# Editing an antibody Fv against the quinol monooxygenase YgiN

Target, YgiN from Streptomycetaceae (possibly one domain): MSVVVTAVVHPKQGKLEEALAAYGRYIDAVHAEPGCELYALHTDGSSIVVIEKWASRADLDAHAKGEVLAALGPELDALRERPADVTVLEPRPAGGGRGAL

Starting Fv: VH: EVQLQESGPSLVKPSQTLSLTCSVTGDFSIFTPRSWIRKFPGNKLEYMGYIYSTEFTLYHPSLKSRISITRDTSKNQYYLQLNSVTTEDTATYYCASTNVYVWGAGTTVTVSS VL: DIVLTQSPATLSVTPGDSVSLSCRASQSIFSFLHWYQQKSHESPRLLIKYAKKLESGIPSRFSGSGSGTDFTLSINSVETEDFGMYFCQQPLHKLVTFGGGTKLEIK

The two are predicted to dock like this:
């Protein structure tokens, strides 16, 4: 059963673009992880919101313990105010293709 | 498909500024990091740096005082400027994308008086 | 800075031989190592991503192994089209680095 995740990252003052760039260096590696169906960066100009979809909770758990986050995590820690706000969501698709991620 | 092509002078005199253009064709996100890499005559590769956005670039420390990477998203181009060149800057210069691992054809620049 | 050391600098072989090329990192880079081939007058071509993942369109005689600091590119039964330069690259740290290269040449 697929899962959707939102991760909200709060960069330190003046660090938004550096944090986005850091994600950009690793995003191809995340996309290559088993079960990654979506990993998409967004910003509102002050925060980063990552919208994710994983084929299973097990795939999400493997990502959380994986090498990409082991490498990226320390770099992001230096650039953000606090740990990311992570929410794991159960998909509730409706209305055909436009109602599903 | 994404294609990258370098353009600019093949000969530059010492102390001058080397200016190169990378033209990008195909579907290519403007938020993909855009890099310059050079290969010296002895086959050594050096990653010169990249531009993520107008607000963020990262450069090789040895080049930091004389390198500039900029972009023009309306033309789908990005640029290398390397100031105060010496004969040691003679190399084949490539533009490349780190996200799709696509390299341009390369352009050879000789720095000679 | 992460230094990548490739060995040997030159490897002379006869077509049909099987070979291994080494890349050693100065510190752990997990599995974040890519292998490229560059033939004369051509741009580098990606062979292997993330130490072991063969890129689409690359012949199966190429394979990669290793993690941490020691990495190997293997070519099973070298063909004449395989001669050229081979580079390893790490994308892990802010500054990408390349190995010094191994030249694969005909004996």
């Amino acid at each position: 059963m697929s899962v959707v995740v939102t991760a909200v990252v709060h960069p330190k003052q003046g660090k938004l673009e550096e944090a986005l760039a850091a994600y950009g260096r690793y995003i191809d590696a995340v996309h290559a992880e088993p079960g990654c169906e979506l990993y998409a960066l967004h910003t509102d100009g002050s925060s980063i919101v990552v919208i994710e979809k994983w084929a299973s909770r097990a795939d999400l758990d493997a990502h959380a313990k994986g090498e990409v986050l082991a490498a990226l995590g320390p770099e992001l820690d230096a650039l953000r105010e606090r740990p990311a706000d992570v929410t794991v969501l159960e998909p509730r698709p409706a209305g055909g293709g436009r109602g599903a991620l | 498909e994404v294609q990258l092509q370098e353009s600019g002078p093949s000969l530059v005199k010492p102390s001058q500024t080397l200016s190169l253009t990378c033209s990008v064709t195909g579907d290519f996100s403007i938020f993909t990091p855009r890099s310059w890499i050079r290969k010296f005559p002895g086959n050594k590769l050096e990653y010169m740096g990249y531009i993520y956005s107008t607000e963020f670039t990262l450069y090789h420390p040895s080049l930091k005082s004389r390198i500039s990477i900029t972009r023009d998203t309306s033309k789908n181009q990005y640029y290398l400027q390397l100031n105060s060149v010496t004969t040691e800057d003679t190399a084949t210069y490539y533009c490349a994308s780190t996200n799709v691992y696509v390299w341009g054809a390369g352009t050879t620049v000789t720095v000679s008086s | 800075d992460i230094v990548l050391t490739q060995s040997p600098a030159t490897l002379s072989v006869t077509p049909g031989d099987s070979v291994s090329l080494s890349c050693r990192a100065s510190q752990s880079i997990f599995s974040f190592l890519h292998w490229y081939q560059q033939k004369s007058h051509e741009s580098p071509r990606l062979l292997i991503k993330y130490a072991k993942k063969l890129e689409s369109g690359i012949p199966s005689r190429f394979s990669g192994s290793g993690s941490g600091t020691d990495f190997t590119l293997s070519i099973n039964s070298v063909e004449t089209e395989d001669f050229g330069m081979y580079f390893c690259q790490q994308p892990l740290h802010k500054l990408v680095t390349f190995g010094g290269g191994t030249k694969l040449e005909i004996k």

Numbering runs sequentially along each chain. Structures and binding outcomes were all computed, and none was measured.

The site was a helical surface. Heavy-chain loops covered target E17, E18, L20, A21, R25 and D28, while light-chain loops reached Y26, A29, A32 and the stretch from E67 to E75. Each design was built on and compared with the best so far, called the reference.

## Light-chain L92->I

L92 packed against target Y26 and A71 and hydrogen-bonded to Y26 through its backbone. With L92->I introduced, predicted affinity rose, making this the reference.

Isoleucine kept both Y26 interactions but lost A71, while heavy-chain N99 gained a hydrogen bond to the target G24 backbone. The branched side chain may have shifted how the Fv sat.

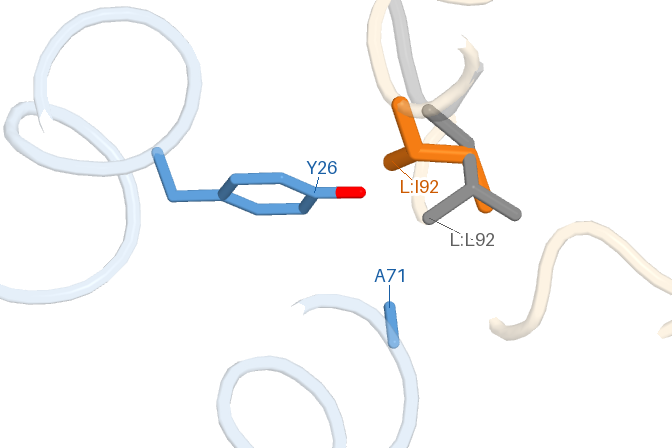
Light-chain L92->I beside target Y26 and A71, with the old side chain gray, the new one orange and target residues blue. These views use one predicted model apiece and draw its polar contacts as dashes; a bond that most other predictions lack is treated as absent in the text.

## Heavy-chain N99->F, light-chain F30->M and H93->G

N99 bonded to the target G24 backbone, F30 packed against E67, A70 and A71, and H93 grazed R25 and Y26. With these edits, the modelled association improved, and the design became the reference.

F99 lay against target R25, M30 kept only E67, and the G93 backbone hydrogen-bonded to R25 and Y26. Light-chain I92 loosened from Y26. Aromatic rings pair well with arginine, and glycine may have let the loop approach, but no edit was isolated.

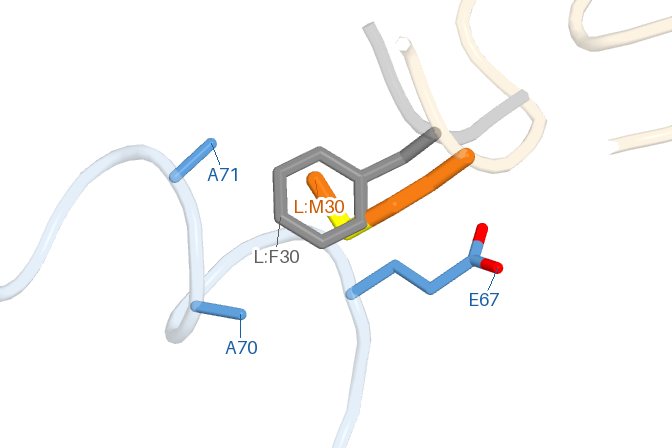
Light-chain F30->M with target E67, A70 and A71.

## Heavy-chain P33->V and Y50->N, light-chain I92->V

P33 rested on target G24 and R25, Y50 packed against A21 and R25 and hydrogen-bonded to R25, and I92 brushed Y26. Predicted binding declined sharply.

No reliable complex emerged. Losing the tyrosine ring is a plausible cause, though the edits cannot be separated.

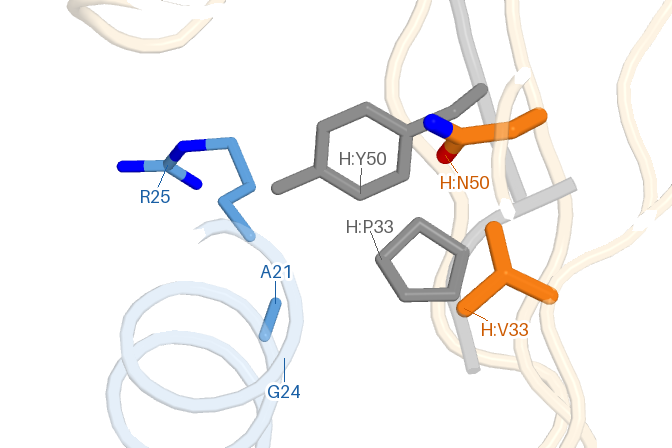
Heavy-chain Y50->N and P33->V with target A21, G24 and R25.

## Heavy-chain F99->W, light-chain F32->I and K53->Y

F99 contacted target R25, F32 spanned Y26, E67, V68 and A71, and K53 skimmed A32. This variant was predicted to bind much less strongly.

W99 still met R25, but I32 hardly reached the target and Y53 made no lasting contact. Light-chain K49 and Y50 also lost their bonds to target D28. Isoleucine may have been too small to replace a ring bridging two helices.

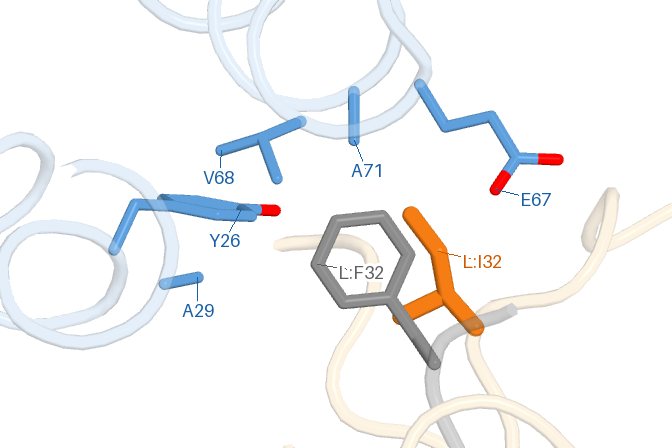
Light-chain F32->I with target Y26, A29, E67, V68 and A71.

## Heavy-chain T98->I

T98 had no steady contact with the target. Against the reference, computed binding of T98->I was about equivalent, so the edit was not kept.

I98 stayed off the target too. Light-chain K49 and Y50 lost their bonds to target D28, and heavy-chain V100 replaced Y101 against it, suggesting that this patch could rearrange cheaply.

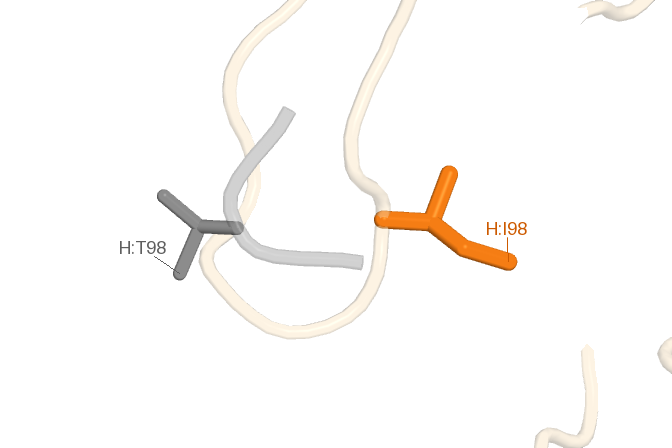
Heavy-chain T98->I, with the old binder laid onto the new pose and no target residue close enough to draw.

## Heavy-chain Y50->L, light-chain S31->Y and G93->A

Y50 held target A21 and R25, S31 hydrogen-bonded to E67, and the G93 backbone bonded to R25 and Y26. With these edits introduced, predicted affinity fell steeply.

The complex could not be modelled with confidence. Leucine lacks a hydroxyl, tyrosine is far bulkier than serine, and alanine restricts the backbone, so any of them could have disturbed the hydrogen bonds.

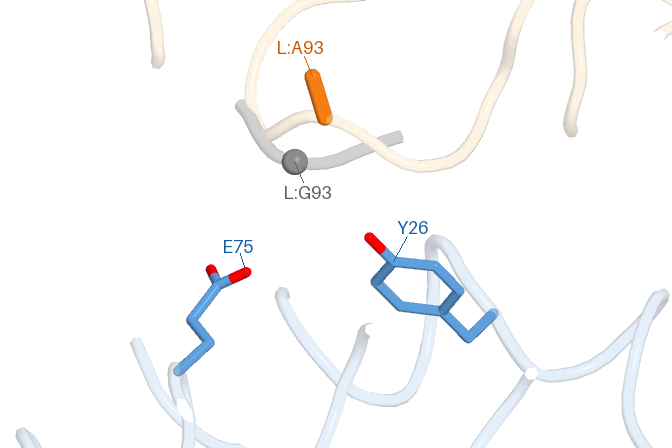
Light-chain G93->A near target Y26 and E75, with the variant laid onto the earlier pose.

## Heavy-chain Y50->W and F56->L

Y50 contacted target A21 and R25, while F56 covered E17, E18 and A21. With this pair, the modelled association deteriorated greatly.

W50 kept A21 but lost R25, and L56 no longer reached A21. Heavy-chain S53 also lost its bond to target E17. A large ring alone apparently could not replace tyrosine, although the leucine may share the blame.

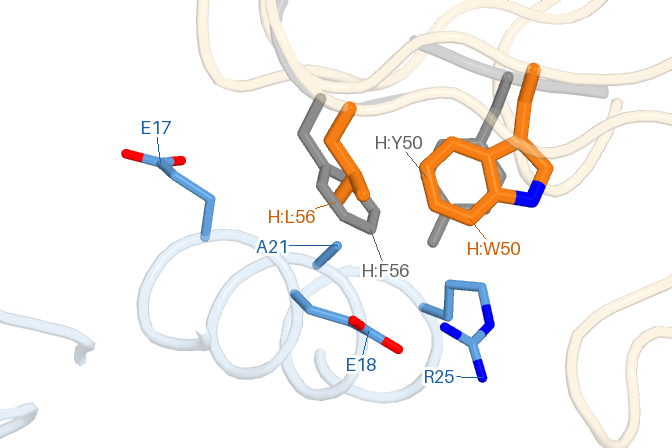
Heavy-chain F56->L and Y50->W with target E17, E18, A21 and R25.

## Heavy-chain Y52->F and F99->W, light-chain G93->S

Y52 packed against target L20 and A21, F99 lay on R25, and G93 bonded to R25 and Y26. The predicted outcome was a large decline in binding.

F52 kept its partners, and W99 even added a hydrogen bond to the target G24 backbone. However, S93 lost both of glycine's bonds, and heavy-chain Y50 lost its bond to R25. A disturbed fit around that arginine probably outweighed the gains.

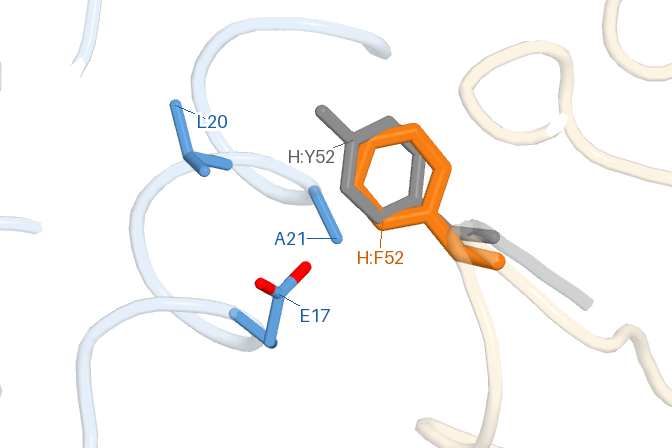
Heavy-chain Y52->F with target E17, L20 and A21.

## Light-chain I92->L

I92 only brushed target Y26. The I92->L variant was predicted to bind about as strongly, and the reference stayed.

Leucine touched Y26 and A71 lightly. Isoleucine's earlier advantage had apparently faded once neighboring G93 and the accompanying edits were in place.

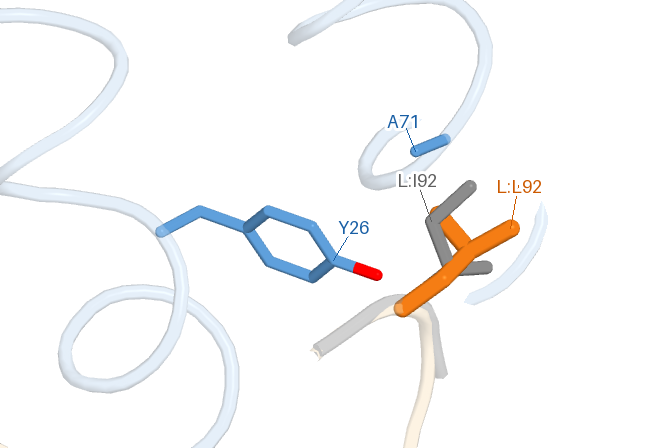
Light-chain I92->L with target Y26 and A71.

## Heavy-chain P33->A, Y52->F and F56->D

P33 sat on target G24 and R25, Y52 on L20 and A21, and F56 on E17, E18 and A21. Computed binding was far worse than for the reference.

No dependable pose was found. Aspartate would put a negative charge beside two target glutamates, making repulsion a likely but unisolated contributor.

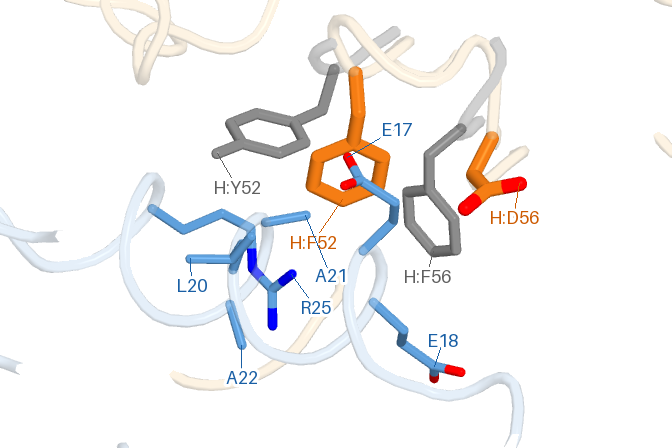
Heavy-chain Y52->F and F56->D near target E17, E18, L20, A21 and R25, with the variant laid onto the earlier pose.

## Light-chain K94->A

K94 formed a salt bridge with target E18 and packed against E75. With K94->A introduced, predicted affinity held roughly steady, and lysine was retained.

Alanine lost both interactions and just grazed target R25. Surface salt bridges often contribute little because water competes for the charges, which may explain this tolerance.

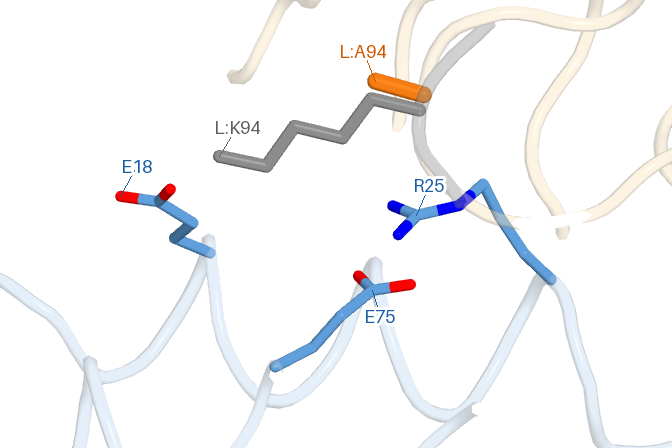
Light-chain K94->A with target E18, R25 and E75.

## Heavy-chain Y50->P

Y50 packed against target A21 and R25 and hydrogen-bonded to R25. With Y50->P, the modelled association deteriorated severely.

Proline made no stable contact, and heavy-chain P33, Y52 and S53 lost contacts with target G24, L20 and E17, respectively. This single edit supported an anchoring role for tyrosine, though proline may also have distorted the strand.

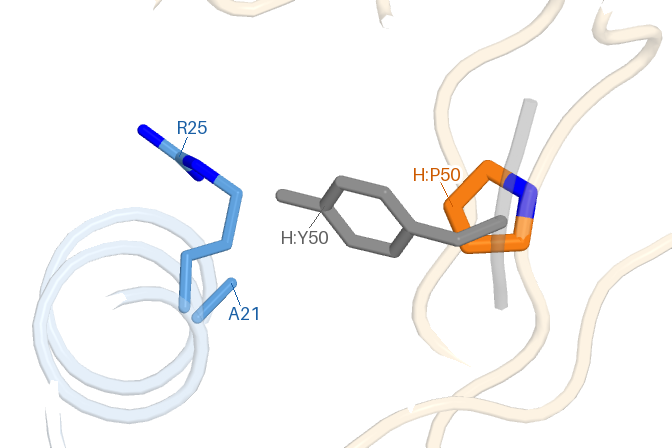
Heavy-chain Y50->P with target A21 and R25.

## Light-chain K53->I and I92->L

K53 skimmed target A32, and I92 brushed Y26. The predicted outcome was essentially no change in binding, so neither edit was kept.

I53 stayed marginal to A32, and L92 lightly touched Y26 and A71. Both probably buried too little surface to matter.

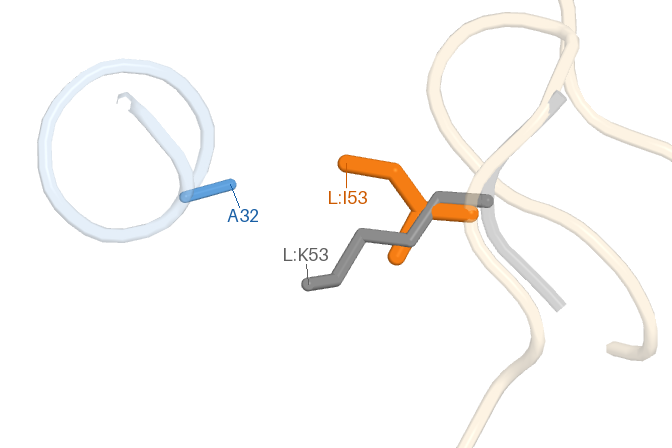
Light-chain K53->I with target A32.

## Heavy-chain F99->M, light-chain K49->T and I92->V

F99 lay on target R25, framework K49 formed a salt bridge with D28, and I92 grazed Y26. This variant was predicted to bind less strongly.

M99 and V92 kept their partners, but T49 lost the target, and light-chain Y50 lost its D28 bond and A32 packing. Since those D28 bonds had vanished harmlessly with heavy-chain T98->I, removing the ring beside R25 may also have mattered.

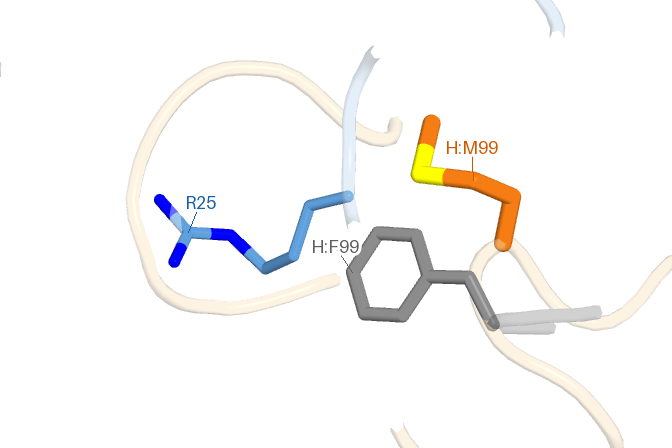
Heavy-chain F99->M with target R25, with the old binder laid onto the new pose.

## Light-chain Y50->R

Light-chain Y50 hydrogen-bonded to target D28 and the A29 backbone and packed against A29 and A32. Computed binding of Y50->R was about equivalent, leaving the reference unchanged.

Arginine formed a salt bridge with D28 and still touched A29. The charge pairing plausibly offset the lost tyrosine contacts.

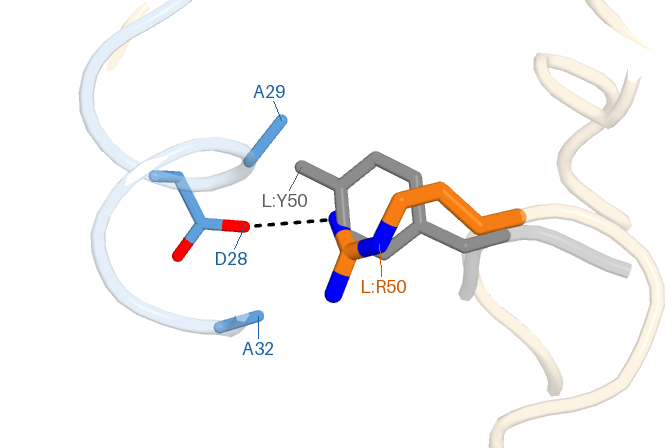
Light-chain Y50->R with target D28, A29 and A32.

## Heavy-chain P33->N

P33 packed against target G24 and R25. With P33->N introduced, predicted affinity fell.

Asparagine only grazed target A21 and R25. Its polar amide was probably a poor match for the flat, nonpolar patch left by alanine and glycine on the helix.

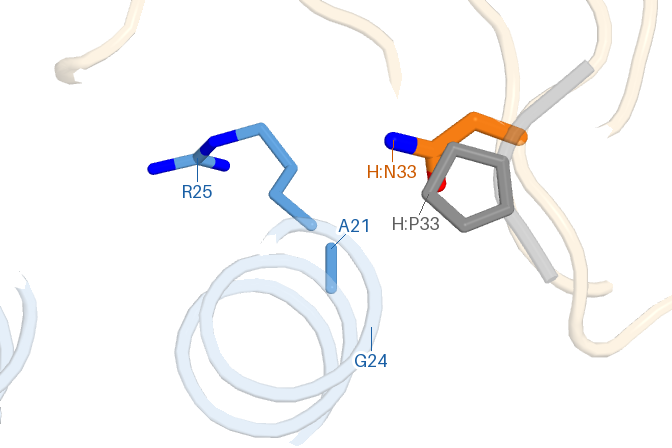
Heavy-chain P33->N with target A21, G24 and R25.

## Heavy-chain P33->I and light-chain P91->G

P33 rested on target G24 and R25, while P91 hardly touched Y26. With this pair, the modelled association improved, and both edits were kept.

I33 covered A21 as well as G24 and R25. G91 remained marginal, but light-chain I92 gained packing against target A71, and K94 against R25. Isoleucine may have filled the flat patch while glycine relaxed CDR-L3, though neither was tested alone.

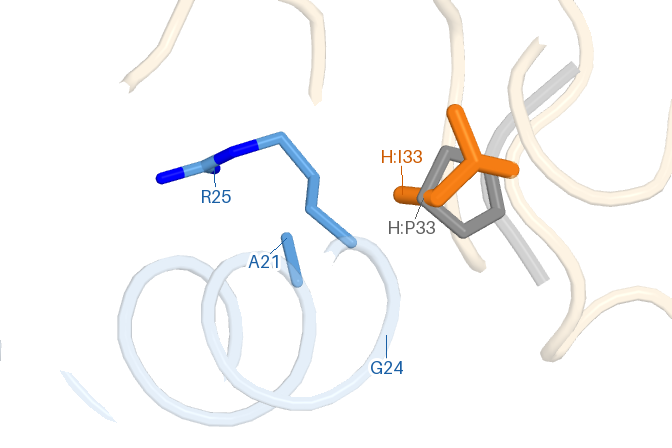
Heavy-chain P33->I with target A21, G24 and R25.

## The resulting Fv

That last design was the best overall, with a confidently modelled interface and predicted binding far better than at the start. It carried heavy-chain P33->I and N99->F, plus light-chain F30->M, P91->G, L92->I and H93->G.

Final sequence: VH: EVQLQESGPSLVKPSQTLSLTCSVTGDFSIFTIRSWIRKFPGNKLEYMGYIYSTEFTLYHPSLKSRISITRDTSKNQYYLQLNSVTTEDTATYYCASTFVYVWGAGTTVTVSS VL: DIVLTQSPATLSVTPGDSVSLSCRASQSIMSFLHWYQQKSHESPRLLIKYAKKLESGIPSRFSGSGSGTDFTLSINSVETEDFGMYFCQQGIGKLVTFGGGTKLEIK

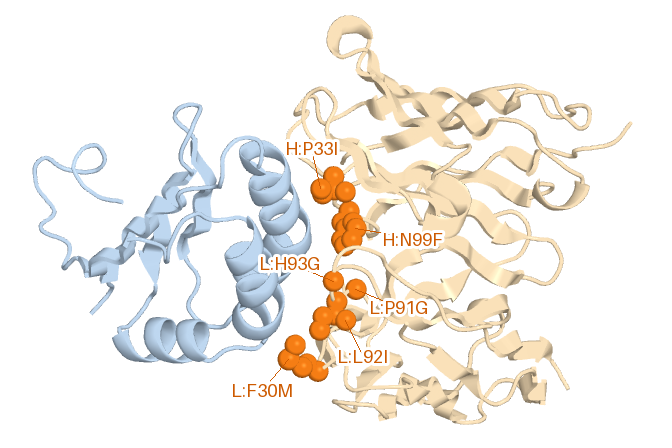
The whole final complex, with the target pale blue, the binder pale orange and side chains that differ from the start as orange spheres.

## What this target wants from a binder

The predictions favor enclosing target A21, G24 and R25 with tyrosine at heavy-chain 50, a nonpolar side chain such as isoleucine at 33, and phenylalanine at 99. Glycine at light-chain 93 appears to suit backbone bonding to target R25 and Y26, with glycine at 91 alongside in the best design.

On the flanks, they favor keeping heavy-chain Y52 and F56 over target E17 to A21, light-chain F32 between Y26 and V68, and light-chain S31 beside E67, although this evidence came from combined edits. Light-chain 50 accepted tyrosine or arginine, and light-chain 53, 92 and 94 and heavy-chain 98 tolerated some variation.

They argue against replacing heavy-chain Y50 or putting a polar amide at heavy-chain 33. More tentatively, they disfavor an acid at heavy-chain 56, tryptophan at heavy-chain 99, a smaller residue at light-chain 32 and any side chain at light-chain 93.